Engineer: The target is Stage V sporulation protein S from Paenibacillus.

Target sequence: MRKLMLEALFYLAWGRIMKMRPFAKVSPSLGDYMQETTYESDRDAHRQAVQISKALHLVSPHVFWETECLVMAFAAMKMLERRKLPSTLYLGMRRDEKGGNAAHAWLRSGRFYLTGAKEIEQYTVVGRFAKQFN

Starting minibinder: SEEDEEENKKVNEKMIKYEEEELKELKKELEEDDSEEVRKEIEEAEEALEFLKNHSFYKLYKGF

All structures and outcomes here are computed, not measured.

Rate the binder substitutions Lys14→Glu + Met15→Tyr + Tyr61→Phe as positive, negative or null for predicted affinity.

Analyst: Negative, most likely. Binder position 61 loses its hydrogen bond to the target's Arg21 backbone and trades target Phe23 for Leu91. Tyr15 adds contacts with target Phe23 and Phe129, while position 14 stays uninvolved. No single substitution can be blamed.

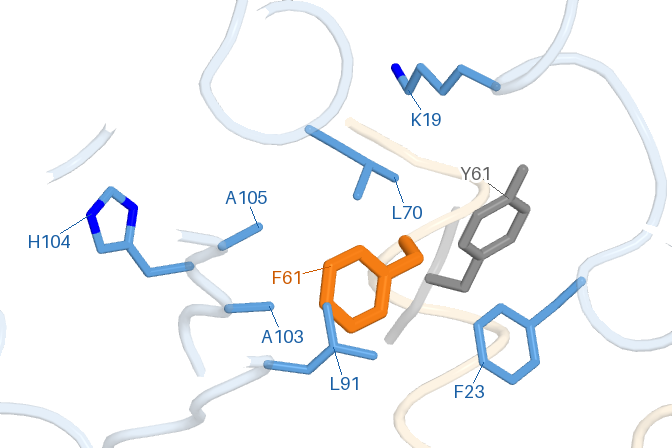
Tyr61→Phe, with the old side chain gray, the new one orange, and target residues including Phe23, Leu70 and Leu91 blue. Each close-up shows one of several predicted models, with close polar atoms joined by dashes; some don't hold up in repeat predictions, and the text doesn't count them.

Engineer: Identify the predicted impact of Val11→Ala + Leu52→Glu + Phe64→Pro.

Analyst: Modelled binding strength decreases. The binder's terminal Phe64 lies against target Leu70, Leu91 and Ala103 through Ala105, whereas proline finds no lasting partner. Ala11 loses target Phe23, and Glu52 puts a charge against the target's hydrophobic Val126.

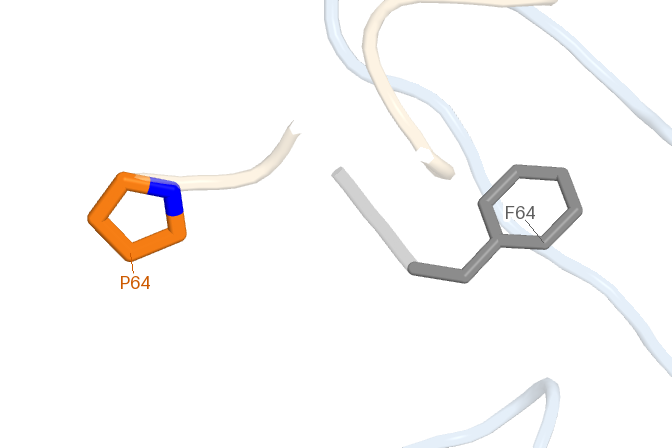
Phe64→Pro, with the old binder overlaid on the new pose and no target residue near enough to draw.

Engineer: Say whether Glu19→Trp raises predicted binding.

Analyst: It does, and this becomes the best design so far. In the binder's first helix, glutamate only grazes target Met34. Tryptophan rests against target Met34 and Val126 and hydrogen-bonds to the latter's backbone. Its broad ring probably suits this nonpolar patch.

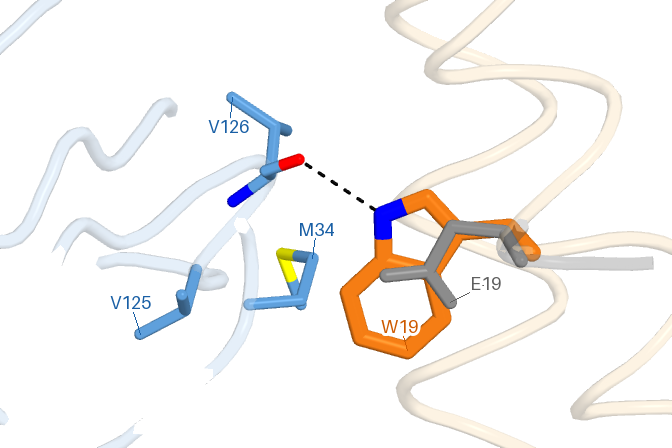
Glu19→Trp beside target Met34, Val125 and Val126.

Engineer: How would you rate Asp4→Leu + Val11→Ala + Glu47→Arg?

Analyst: Negative for predicted affinity. Leucine cannot keep Asp4's salt bridge to target Lys25, and Ala11 gives up target Phe23 and Ala24. Arg47 preserves the hydrogen bond to target Thr124, so the first-helix losses seem the likelier cause.

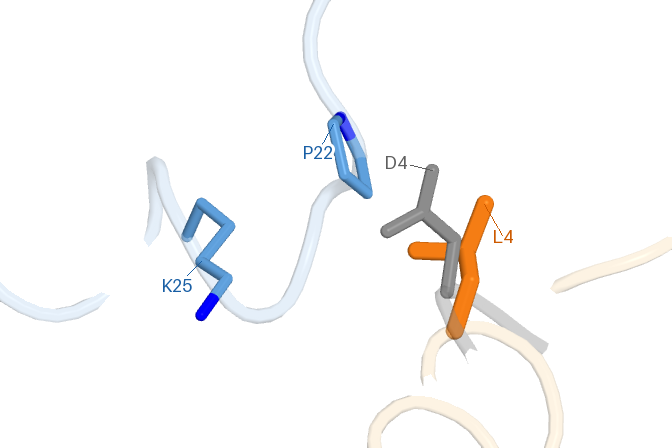
Asp4→Leu beside target Pro22 and Lys25.

Engineer: What is the impact of Lys14→Arg + Tyr18→Glu + Glu44→Leu?

Analyst: Computed binding strength decreases. Binder position 18 keeps target Tyr33 but loses Met34, while Arg14 and Leu44 make little contact. A new salt bridge from binder Glu22 to target Arg128 apparently cannot compensate.

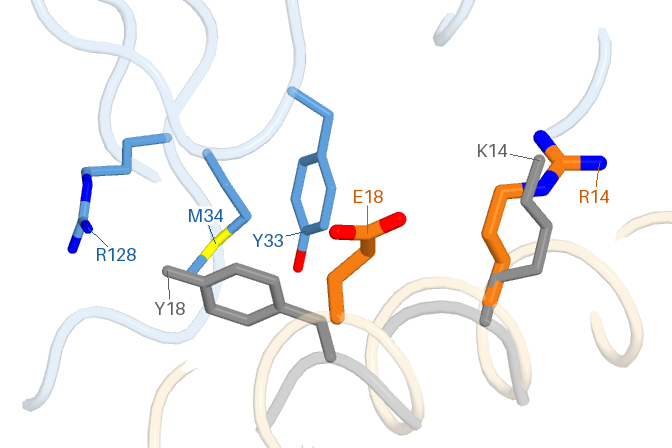
Tyr18→Glu + Lys14→Arg with target Tyr33, Met34 and Arg128.

Engineer: Does Glu7→Leu + Tyr18→Arg + Phe64→Tyr raise predicted binding?

Analyst: It doesn't; modelled binding is about flat, so the candidate is dropped. Leu7 stays peripheral, Arg18 retains target Tyr33 and Met34, and Tyr64 swaps a hydrogen bond with target Lys19 for one with the Gly92 backbone. Gains and losses may cancel.

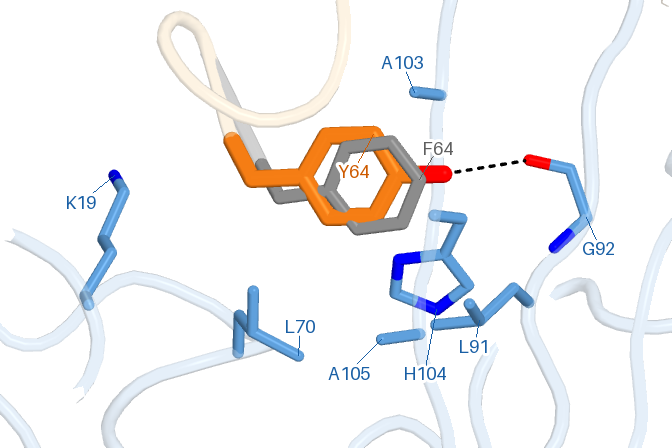
Phe64→Tyr among target residues including Lys19, Leu70 and Gly92.

Engineer: Rate Met15→Tyr + Phe64→Ala for predicted affinity.

Analyst: Positive, most likely, and both are carried forward. Tyr15 keeps target Tyr33 and exchanges Val126 for Met34 and Gly127. Ala64 forms backbone-to-backbone hydrogen bonds with target Cys69 and Leu70, and binder Lys14 and Tyr18 gain hydrogen bonds to target Tyr33 and Arg128, respectively. The credit cannot be divided.

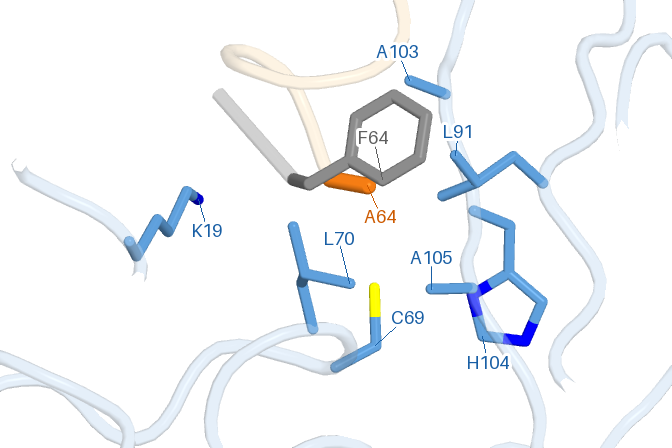
Phe64→Ala with target residues including Cys69, Leu70 and His104.

Engineer: Identify the impact of Lys14→Glu + Phe57→Ile + Tyr61→Gln.

Analyst: Predicted binding strength falls sharply. Glu14 lets go of target Tyr33, and Ile57 loses target Val126 and Gly127. Gln61 gains hydrogen bonds to the target backbone around Lys19 but loses Phe74. Those bonds may be poor compensation for the third helix's aromatic rings.

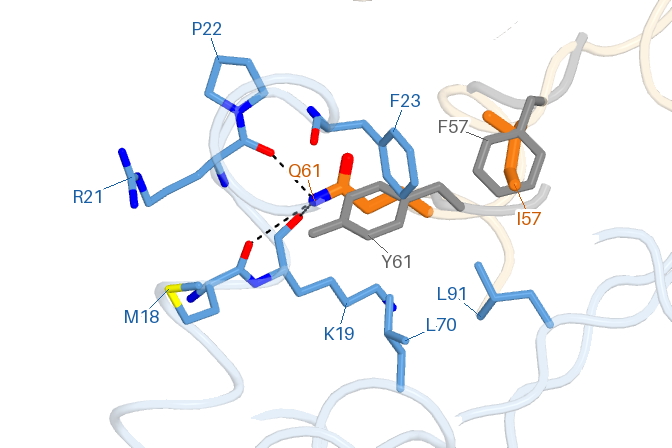
Tyr61→Gln + Phe57→Ile with target residues including Lys19, Phe23 and Leu91.

Engineer: Say whether Ala48→His raises predicted binding.

Analyst: It doesn't; it lowers it greatly in the model. Alanine, in the binder's second helix, just brushes target Thr124 through Val126. Histidine presses against that valine, while binder Lys14 loses target Tyr33. The extra bulk may shift how the binder sits.

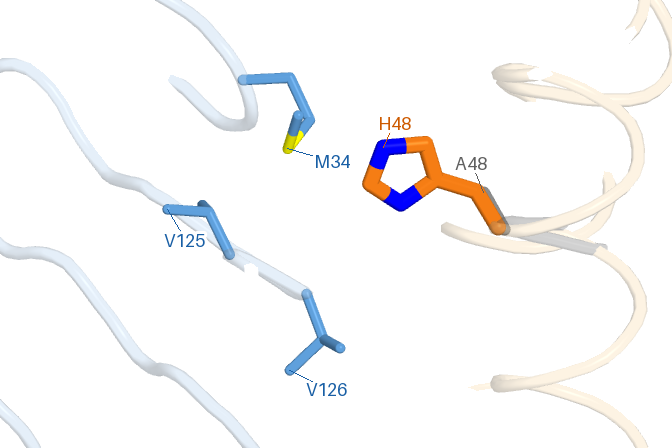
Ala48→His near target Met34, Val125 and Val126, with the old binder overlaid on the new pose.

Engineer: Is Phe57→Leu + Lys62→Arg + Gly63→Ser positive, negative or null?

Analyst: Negative for expected affinity. Leu57 keeps target Phe23, Leu91 and Val126 but loses Gly127. Binder position 62 loses its backbone hydrogen bond to target Lys19, and Ser63 adds little. Either loss could matter.

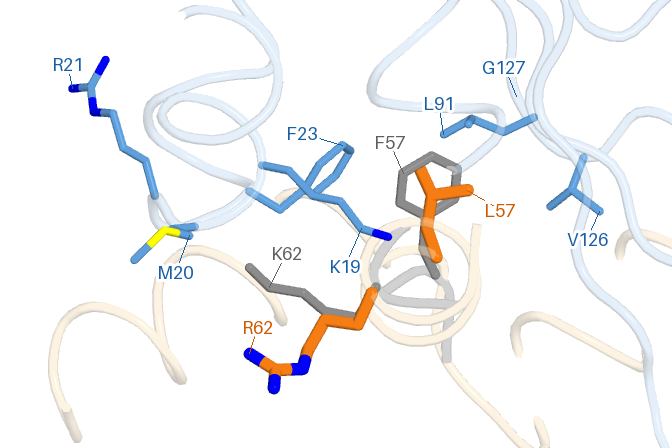
Phe57→Leu + Lys62→Arg with target residues including Lys19, Phe23 and Gly127.

Engineer: What impact does Tyr15→Phe + Leu60→Ala have?

Analyst: Modelled binding strength decreases. Leu60 spans the target's strand residues Leu91, Gly92, Met93, Ala103 and Val126, whereas alanine reaches only Ala102 and Ala103. Phe15 broadens its contacts, so shortening Leu60 is the likelier cost.

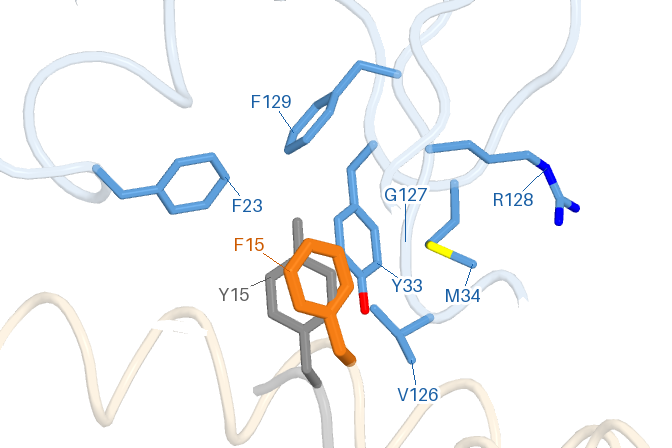
Tyr15→Phe with target residues including Phe23, Tyr33 and Phe129.

Engineer: Does Tyr15→Ile + Leu60→Lys raise predicted binding?

Analyst: It doesn't; computed binding drops steeply. Ile15 loses target Tyr33 and Gly127 and only skims Met34, while Lys60 retains just target Met93. A charged side chain probably suits that hydrophobic surface poorly, though the effects are not separated.

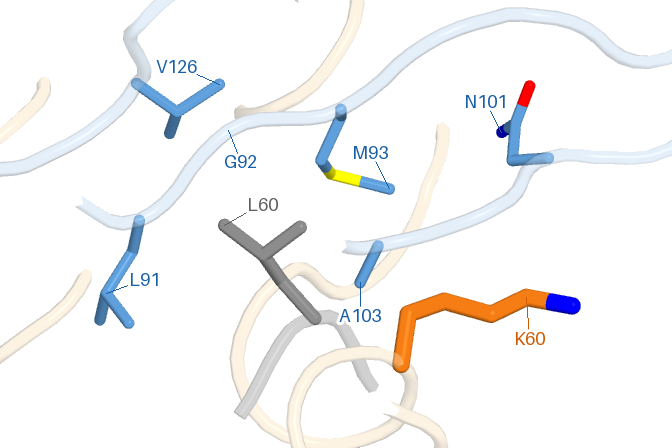
Leu60→Lys with target residues including Leu91, Met93 and Val126.

Engineer: Rate Ala64→Ile for predicted affinity.

Analyst: Negative, most likely. Isoleucine keeps the backbone bonds to target Cys69 and Leu70 and adds packing there, so local contacts don't explain the result. Farther away, binder Tyr15 loses target Met34 and Gly127.

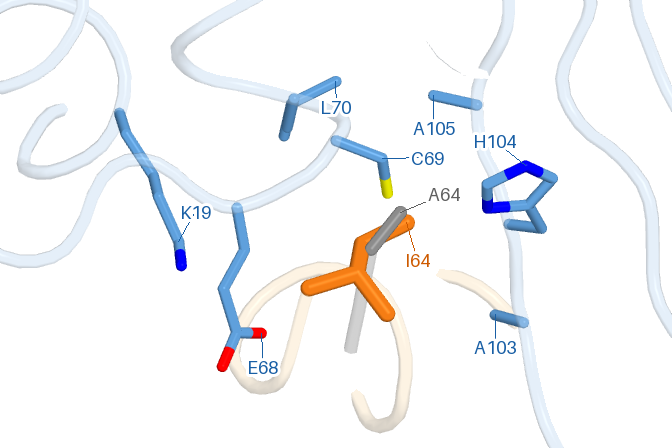
Ala64→Ile with target residues including Cys69, Leu70 and Ala103.

Engineer: Identify the impact of Tyr61→Val.

Analyst: Expected binding strength decreases. Tyrosine nestles against target Phe23, Leu70 and Phe74, while valine meets only Leu91. The short, branched side chain probably cannot reach that hydrophobic cluster.

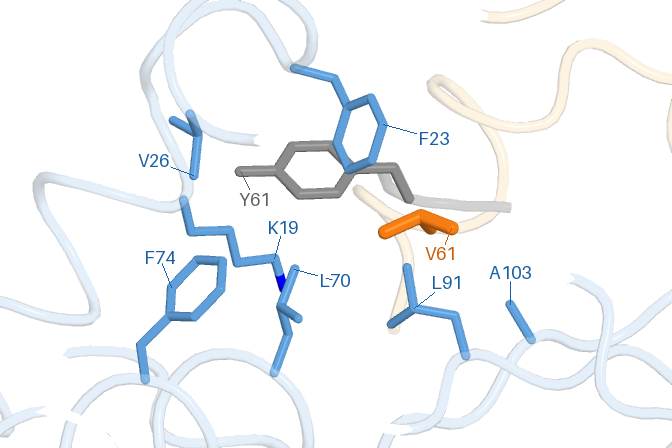
Tyr61→Val with target residues including Phe23, Phe74 and Leu91.

Engineer: Say whether Tyr61→Phe alone raises predicted binding.

Analyst: It doesn't; it lowers it in the model. The ring keeps target Phe23, Leu70 and Phe74 and adds Val26, while binder Lys14 loses target Tyr33. The hydroxyl seems to matter, although the local contacts don't show why.

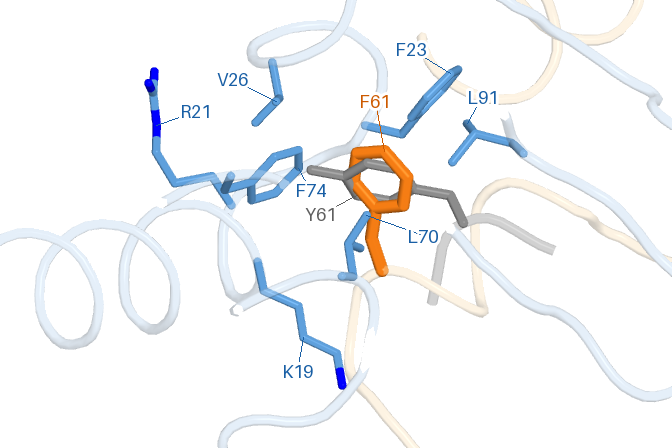
Tyr61→Phe with target residues including Phe23, Val26 and Phe74.

Engineer: How would you rate Phe57→Ile + Tyr58→Gln + Gly63→Met?

Analyst: Positive for predicted affinity, and all are kept. Gln58 hydrogen-bonds to the target's Phe23 backbone, and Met63 lies along target Asn101 through Ala103, where glycine offers almost nothing. Ile57 loses target Leu91 and Gly127, and binder Ala64 loses its bond to target Cys69. The gains apparently prevail, but no substitution earns sole credit.

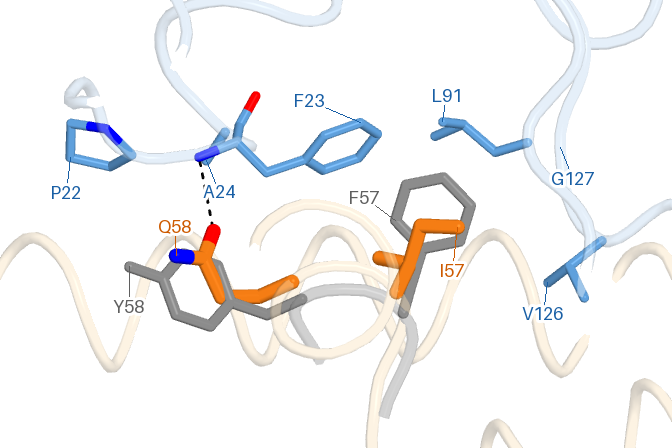
Phe57→Ile + Tyr58→Gln with target residues including Phe23, Leu91 and Val126.

Engineer: Which design is best overall?

Analyst: That last candidate, predicted to bind far better than the start. It carries Met15→Tyr + Glu19→Trp + Phe57→Ile + Tyr58→Gln + Gly63→Met + Phe64→Ala.

Final sequence: SEEDEEENKKVNEKYIKYWEEELKELKKELEEDDSEEVRKEIEEAEEALEFLKNHSIQKLYKMA

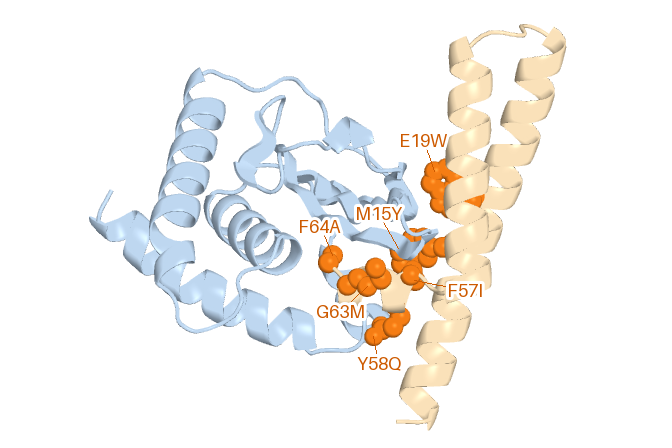
The final complex, with the target pale blue, the binder pale orange and changed side chains as orange spheres.

Engineer: What does this target want from a binder?

Analyst: The predictions favor aromatic residues on the binder's first helix: Trp19 against target Met34 and Val126, with Tyr15 and Tyr18 around target Tyr33. They also favor a small residue at binder position 48, tyrosine at 61 against target Phe23, Leu70 and Phe74, and alanine over isoleucine at binder position 64.

Less certainly, because the evidence comes from combined substitutions, they favor Val11 beside target Phe23, hydrophobic Leu60 and Met63 on the target's strands, and Gln58 bonding to its backbone. They argue against bulk at binder position 48, a shortened or charged residue at 60, and replacing Tyr61, even with phenylalanine.